The target is PilZ, a type IV pilus assembly protein from Pseudomonadota.

Target sequence: MEPIKISFSLADRAALHNHYLPMVKGGGLFVPTKEALNFGDRVQVQVELLSEKQKAAVPGRVVWITPGGAIRSLAQGVGIQIIGEHQPRIQQYFEGLLGDNLLQAPPRACY

Starting design, an 81-residue minibinder: SREALRRIIDSFERRARPFSEDPENLPFYGKQAAHLYELATDPEDRERARAQLRRIRRLMRRAGVDPARAEALDEFLRRIE

Backbone model:
């Protein structure tokens, strides 16, 4: 089955911290999206990190779903687990950007 | 709003179950269940979230998850007892 393609942008490292899911095996991302997705769906997320002027192609698997119409502080989207051949490199890249912030409060974009 | 939260709790109980039982992701799902408990305003929804928290914590013990990785969840469970 072909992975569903999703794109989204993060302005800076603080936005990355708010969307990064360090408790997910191999690292994870919360991706705001209105795509109709199911648990276990394979996705290809194109992440643009604007302050770093970088784009990353992140293969993932849906491990969390936040439906639309949720509480005011909740964004509609999905949490993905980073997977695939390049997972260690992608995890290392994101965690390197975040540094000590990985030890701080859980991200707020994924409730 | 209450309806949306209830849909997330329903999804956690039914659709997320095979994924939430993976020992490597138990800390993530524990945090999600705790967040659902905090957001719930209906006592029934709160109890459902608590049940998932307790289930996840039991699974952590069975899988031998490092106690340090469960520390925050244990503190949370003590607060809501």
């Amino acid at each position: 089955m072909e992975p569903i393609k999703i794109s989204f942008s993060l302005a800076d490292r603080a936005a990355l911290h708010n969307h990064y899911l360090p408790m997910v095996k191999g690292g994870g991302l919360f991706v705001p999206t209105k795509e109709a997705l199911n648990f276990g769906d394979r996705v290809q997320v194109q992440v643009e990190l604007l302050s770093e002027k970088q784009k990353a192609a992140v293969p993932g698997r849906v491990v969390w779903i936040t439906p639309g119409g949720a509480i005011r502080s909740l964004a509609q989207g999905v949490g993905i687990q980073i997977i695939g051949e390049h997972q260690p490199r992608i995890q290392q890249y994101f965690e390197g950007l975040l540094g000590d912030n990985l030890l701080q409060a859980p991200p707020r974009a994924c409730y | 709003s209450r309806e949306a939260l209830r849909r997330i709790i329903d999804s956690f109980e039914r659709r997320a179950r095979p994924f939430s039982e993976d020992p490597e992701n138990l800390p993530f799902y524990g945090k999600q269940a705790a967040h659902l408990y905090e957001l719930a305003t209906d006592p029934e929804d709160r109890e459902r979230a608590r049940a998932q928290l307790r289930r996840i914590r039991r699974l952590m013990r069975r899988a031998g998850v490092d106690p340090a990785r469960a520390e925050a969840l244990d503190e949370f469970l003590r607060r809501i007892e």

The site on the target combines strand residues (G40, R61 through T66, and Q81) with loop residues (L21, M23 through K25, F39, P67 through I71, C110 and Y111). The binder faces it with its first two helices.

Every structure here, like every gain, loss or tie in binding, is a computational estimate rather than a measurement. Each mutant is built from the best design so far, called the reference, and compared with it.

## Mutant 1: F19L, N25E, F28Y

At first glance, the combination of F19L, N25E and F28Y is predicted to hurt binding. In the reference, binder F19 rests on target F39 and G40, N25 hydrogen-bonds to the backbone of target K25, and F28 lies among target L21, M23, V24, W64 and C110. L19 has no lasting contact, E25 loses the hydrogen bond, and Y28 keeps only M23, bonding to its backbone. The binder also changes position. Lost nonpolar contact is a plausible cause, but no single mutation can be blamed.

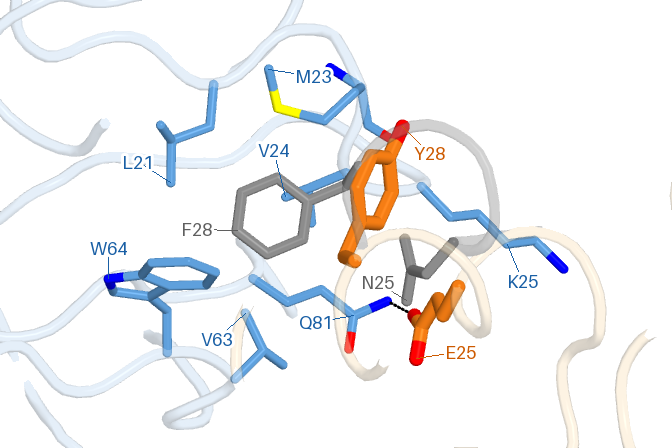
F28Y and N25E near target M23, K25 and W64, with old side chains in gray, new ones in orange and target residues in blue. Throughout, dashed lines are the polar contacts of just the one model drawn; a bond that most other predictions lack is treated as absent in the text.

## Mutant 2: E24D, L36M, L39I

Relative to the reference, E24D, L36M and L39I weaken the predicted association. In helix 2, D24 gains a salt bridge to target K25, M36 loses a marginal contact with target W64, and I39 trades target L74 for I71 and R72. The binder resettles, and its F12 and A16 leave target W64 and F39. The new charge pairing apparently cannot make up for that lost packing.

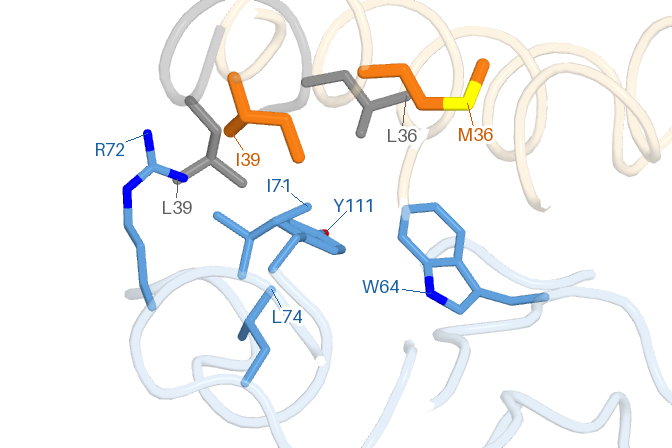
L39I and L36M near target W64, I71, R72 and L74.

## Mutant 3: R7F, Y29K, K31E

If R7F, Y29K and K31E are made, the binder is expected to bind far worse. Previously, binder R7 grazed target P67 and G68, Y29 lay against target W64 while hydrogen-bonding to the V63 backbone, and K31 touched target M23. The mutant cannot be placed reliably on the target, so there are no new contacts to read. Losing the tyrosine is a reasonable suspect, though only one of three.

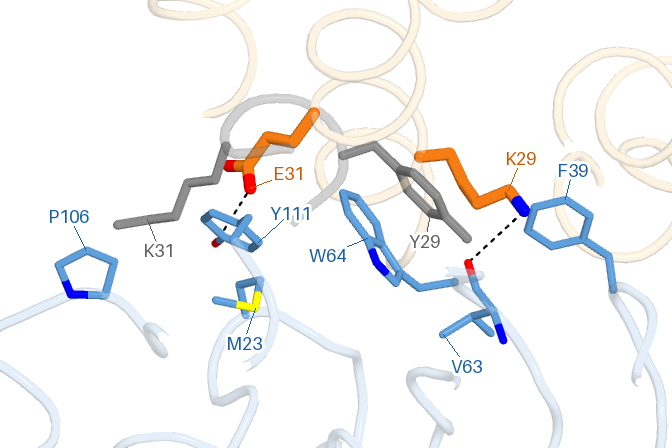
Y29K and K31E near target M23, V63 and W64.

## Mutant 4: K31A

Against the target, the K31A mutant is predicted to perform better than the reference. The lysine in helix 2 lay against target M23, whereas alanine only brushes it. No new contact explains the gain. A long, charged side chain may be costly to hold beside methionine, and alanine also favors a helix. K31A is carried forward in the new reference.

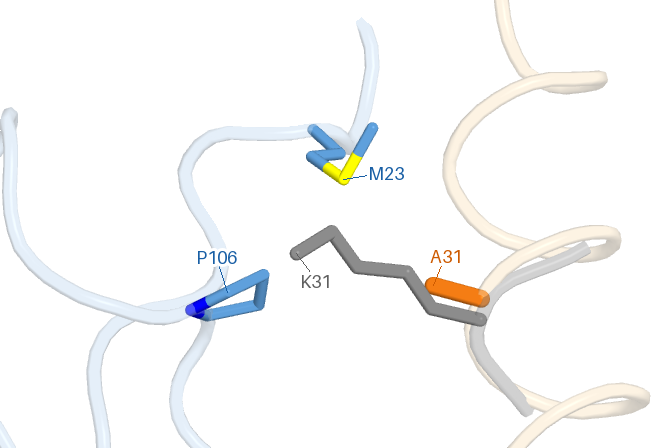
K31A near target M23 and P106.

## Mutant 5: A16F, E24A, P27A

A quick look at A16F, E24A and P27A shows a large predicted loss of binding. Binder A16 sat against target F39, but the much larger F16 finds no stable partner, and neighboring R15 loses its hydrogen bond to target N38. A24 still touches target K25, and A27 grazes target M23 as the proline did. Position 16 may lack room for a ring, though the mutations are not separated.

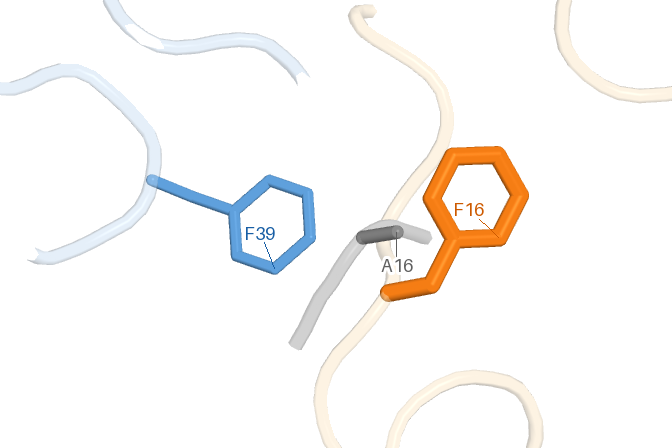
A16F near target F39.

## Mutant 6: A31E

Compared with the reference, A31E weakens the modelled association. Glutamate reaches target M23 and P106, making more contact than alanine does. Both lysine and glutamate thus trail alanine at binder position 31, which suggests that this nonpolar spot disfavors long, charged side chains of either sign.

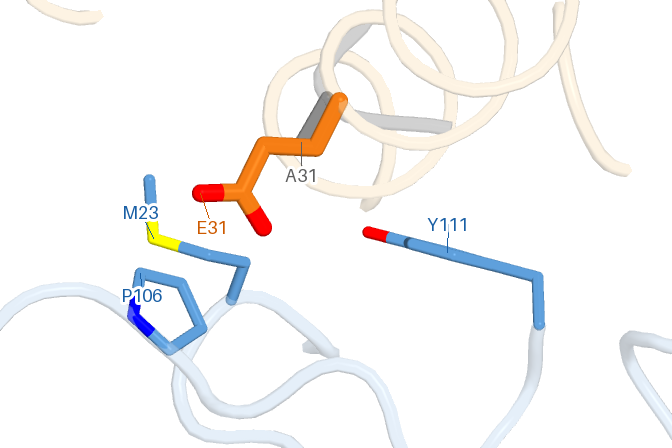
A31E near target M23, P106 and Y111.

## Mutant 7: L36A

With L36A, the binder is expected to bind worse. The leucine in helix 2 only skims target W64, and alanine loses even that. The larger changes are in helix 1, where R15 loses its bond to target N38, and A16 and F19 leave target F39. L36 may therefore matter mainly by holding the binder's helices in place.

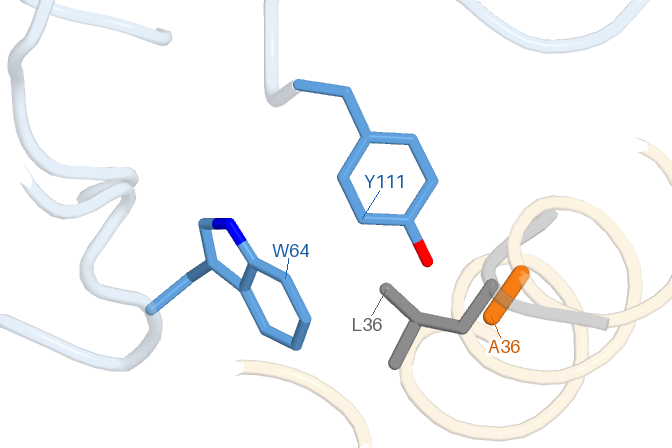
L36A near target W64 and Y111.

## Mutant 8: I8Y

The I8Y mutant is predicted to perform worse than the reference. Isoleucine in helix 1 sits against target W64 and P67. Tyrosine keeps both, hydrogen-bonds to W64 and reaches target A70 and Y111. Meanwhile, binder R7 loses a hydrogen bond to the target G68 backbone, R15 trades target N38 for W64 and I65, and A16 leaves target F39. The ring seems to gain its contacts at the expense of the rest of the helix.

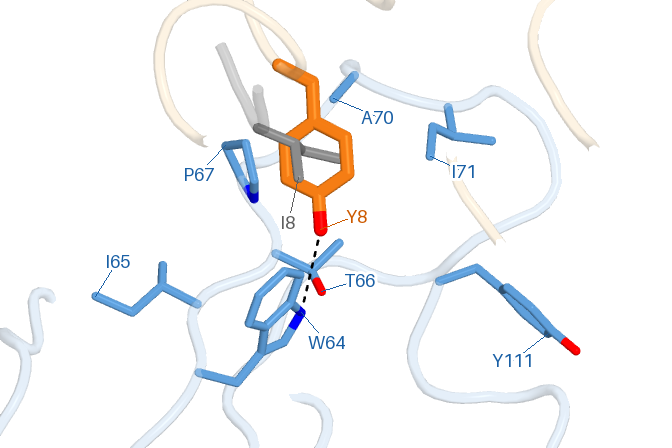
I8Y near target W64, P67, A70 and Y111.

## Mutant 9: Q32W

On a first pass, Q32W is predicted to hurt binding badly. Glutamine in helix 2 lies against target W64. Tryptophan touches target F39 as well and hydrogen-bonds to the I65 backbone, but the binder moves, and its I8 and F12 both lose W64. The bulky ring probably crowds out side chains that already cover this surface.

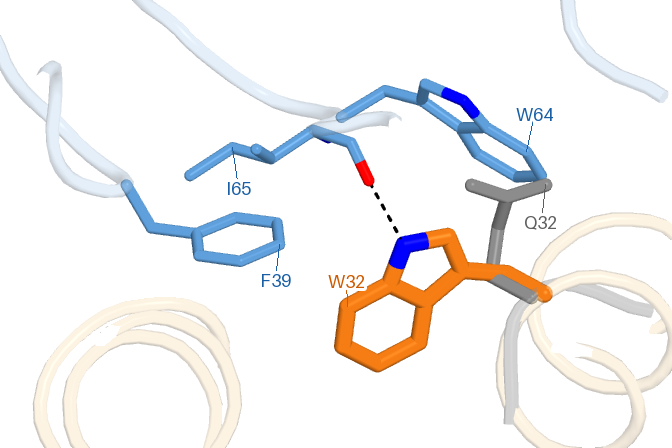
Q32W near target F39, W64 and I65, with the old binder laid onto the new pose.

## Mutant 10: R15I, A16I, L36F

Relative to the reference, R15I, A16I and L36F weaken the computed association. Binder R15 hydrogen-bonded to target N38 and, with A16, touched target F39. Neither isoleucine holds a contact. F36 gains target W64 and Y111, but binder I8 loses target P67 and F19 loses target G40. Added nonpolar bulk seems unhelpful when it disturbs the existing fit, although the individual effects are unknown.

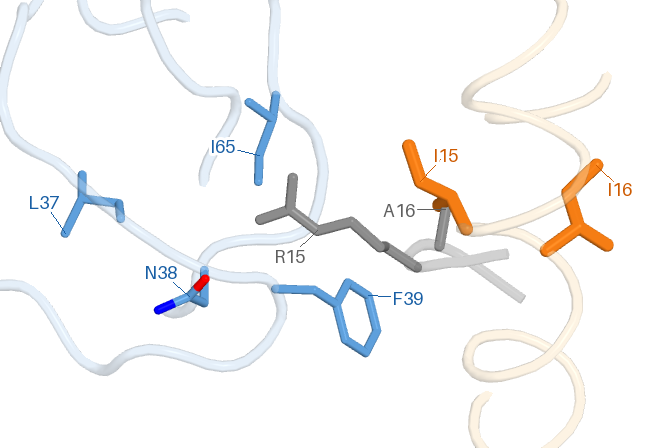
R15I and A16I near target N38 and F39.

## Mutant 11: S1L

If S1L is made, the binder is predicted to bind far worse. Serine, at the binder's N-terminus, lightly touches target G69, A70 and I71, while leucine settles against I71. These contacts do not explain so large a drop. One possibility is that serine caps the start of helix 1, which leucine cannot do.

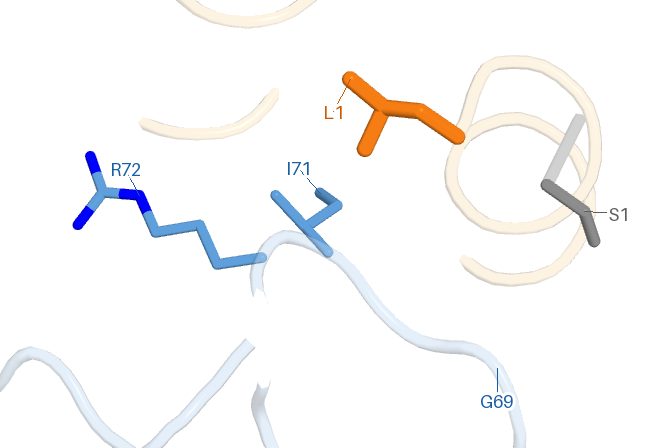
S1L near target G69, I71 and R72.

## Mutant 12: H35E

Against the target, the H35E mutant is expected to perform about on par with the reference. Histidine in helix 2 touches target R108 and Y111. Glutamate instead forms a salt bridge with target R72 and touches C110. The two sets of contacts appear to be a roughly even trade, and H35E is not carried forward.

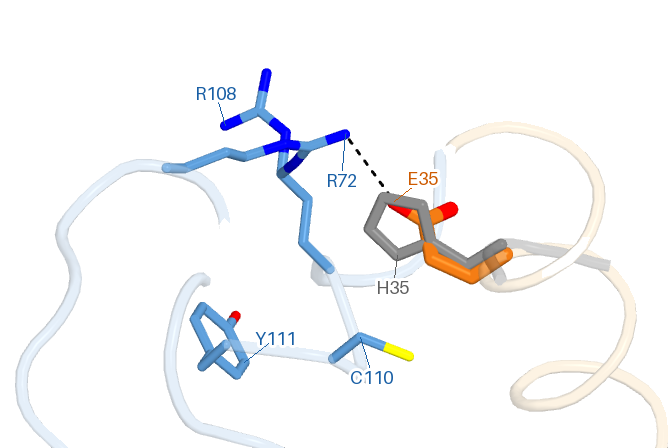
H35E near target R72, R108, C110 and Y111.

## Mutant 13: I8L, R15Q, H35R

A quick look at I8L, R15Q and H35R shows that they are predicted to help binding. L8 keeps target W64 and P67, Q15 keeps target F39 but drops the bond to N38, and R35 keeps target Y111 but not R108. At the start of helix 1, S1 gains a backbone-to-backbone hydrogen bond with target G69, which A4 now touches too. Better seating against that loop may explain the gain, but no one mutation can take the credit. All three join K31A in the new reference.

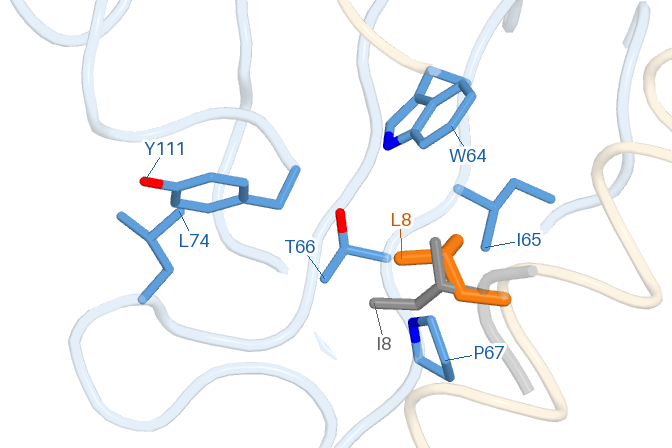
I8L near target W64, P67 and Y111.

## Mutant 14: F19A

Compared with the reference, F19A weakens the predicted association. The phenylalanine in helix 1 covers target F39, G40 and R61, and alanine holds none of them. Binder S11 and Q15 pick up target P67 and I65, but S1 and A4 lose target G69, and L8 loses target W64. The broad ring probably anchors its end of the helix, consistent with leucine also losing contact here in mutant 1.

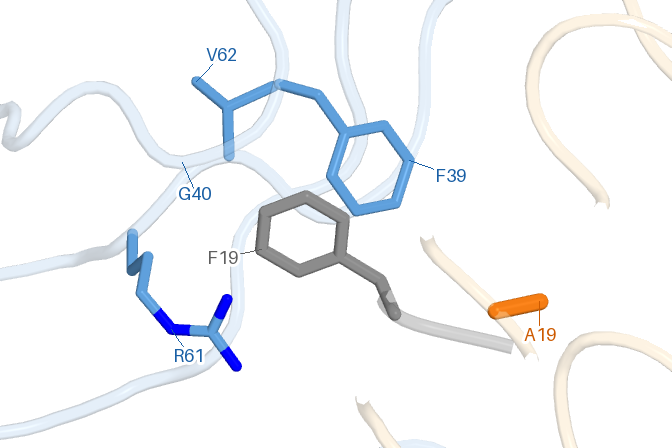
F19A near target F39, G40 and R61.

## Mutant 15: Q32I, L39E, A68E

With Q32I, L39E and A68E, the binder is expected to bind worse. I32 keeps target W64 and adds Y111. E39 touches target I71 as leucine did, but puts a charge against a nonpolar side chain. Binder position 68, in helix 4, stays clear of the target. Elsewhere, binder A16 and F19 lose target F39. Both that loss and the new charge beside I71 could contribute.

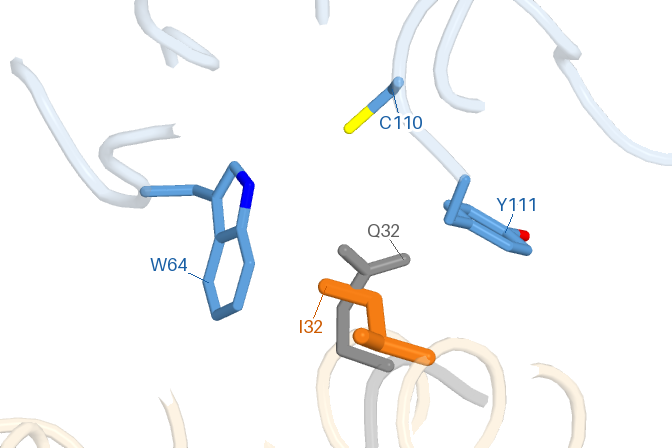
Q32I near target W64, C110 and Y111.

## Mutant 16: L8F, E24W, P27F

The mutant carrying L8F, E24W and P27F is predicted to perform far worse than the reference. Large aromatics replace a leucine against target W64 and P67, a glutamate salt-bridged to target K25, and a proline grazing target M23. No dependable arrangement of the complex emerges. Crowding is plausible and would agree with I8Y, but the cause cannot be assigned.

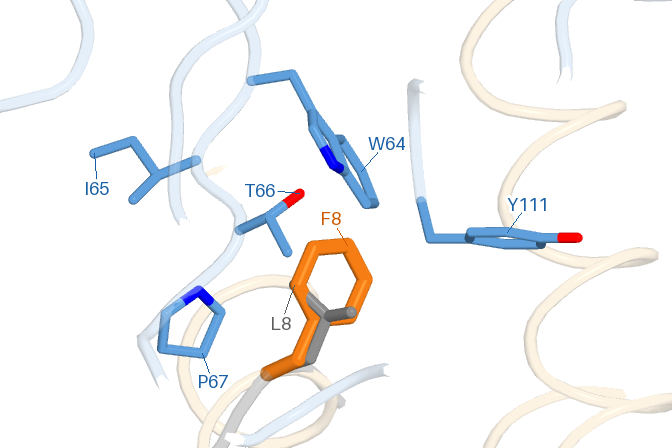
L8F near target W64 and P67, with the mutant laid onto the earlier design's pose.

## Mutant 17: Q32I

On a first pass, Q32I alone is predicted to be roughly neutral for binding. Isoleucine keeps glutamine's contact with target W64 and adds Y111, while binder L8 loses W64 and helix 1 rearranges its contacts around target G69. Position 32 seems to accept a medium-sized side chain, polar or not. The loss in mutant 15 therefore probably involves L39E or A68E. The reference keeps Q32.

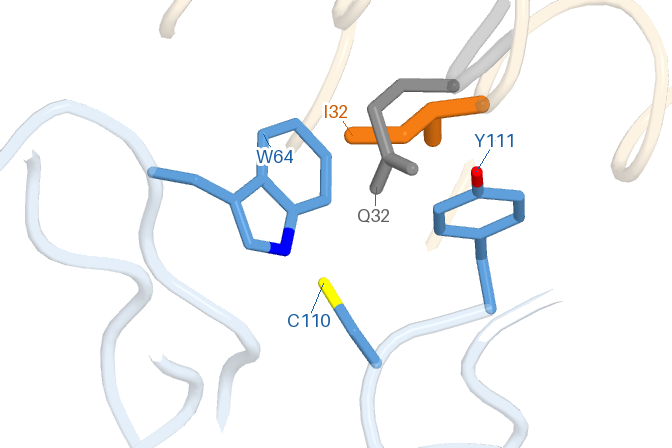
Q32I on its own, near target W64, C110 and Y111.

## Mutant 18: Y29F

Relative to the reference, Y29F greatly weakens the modelled association. Tyrosine in helix 2 touches target V63 and W64 and hydrogen-bonds to the V63 backbone. Phenylalanine retains only W64, and the bonds from binder S1 to target G69 and from binder N25 to target K25 also disappear. Since the mutation removes just a hydroxyl, the bond to the target strand likely fixes the binder's position. Mutant 3 also lacks this tyrosine and fares similarly.

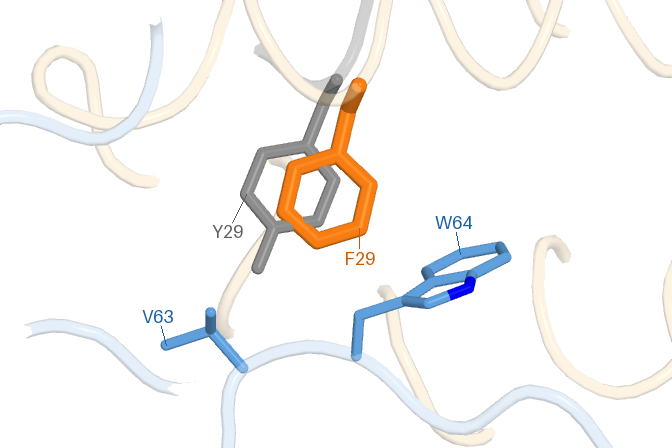
Y29F near target V63 and W64.

## Mutant 19: A4S

If A4S is made, the binder is expected to bind worse. Alanine in helix 1 nestles against target G69 and A70. Serine keeps both and adds a hydrogen bond to the target G68 backbone, so the contacts alone do not explain the loss. The bond may not repay the cost of taking a hydroxyl out of water, and serine is less favorable within a helix.

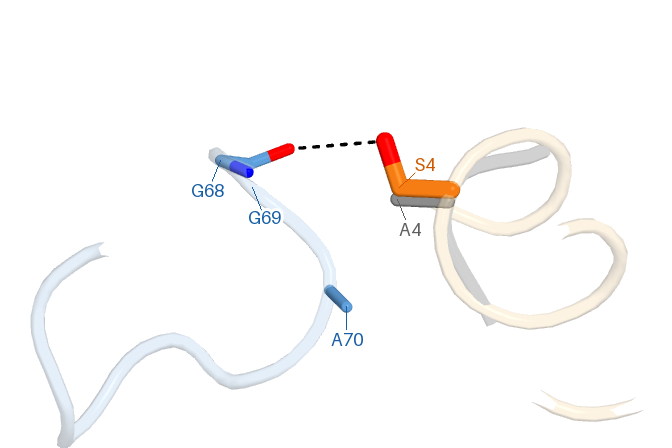
A4S near target G68, G69 and A70.

## The final design

The best design overall is mutant 13, which differs from the start by I8L, R15Q, K31A and H35R. It is predicted to bind far better than the starting design, and its interface is modelled with confidence.

Final sequence: SREALRRLIDSFERQARPFSEDPENLPFYGAQAARLYELATDPEDRERARAQLRRIRRLMRRAGVDPARAEALDEFLRRIE

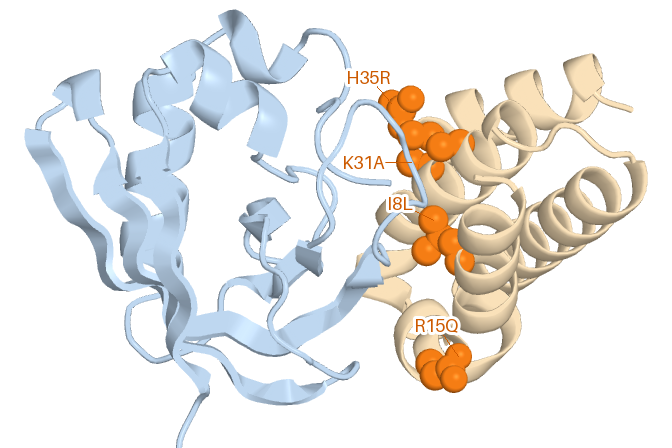
The whole final complex, with the target in pale blue, the binder in pale orange and the side chains that differ from the start as orange spheres.

## What this target wants

The predictions favor a close-fitting cover over target W64, supplied by binder L8, F12, F28, Y29 and Q32. Position 29 should be tyrosine, whose hydroxyl can bond to the target V63 backbone. Position 8 suits an aliphatic side chain, and position 32 a medium-sized one such as glutamine or isoleucine. Position 19 favors a broad ring over target F39, G40 and R61, and L36 appears to support the interface from behind.

Around this center, the predictions favor small residues: S1 and A4 at the target loop around G69, A31 beside target M23 and, less certainly, A16 against target F39. Binder E24 and N25 provide polar contacts to target K25, though neither is tested alone. Position 35 appears tolerant of different polar side chains.

The changes to avoid are bulky rings at positions 8 and 32, long charged side chains at 31, leucine at 1, serine at 4, alanine at 19 or 36, and loss of the Y29 hydroxyl. An extra hydrogen bond or salt bridge is not enough to improve predicted binding here, especially when it comes at the cost of packing on target W64 and F39.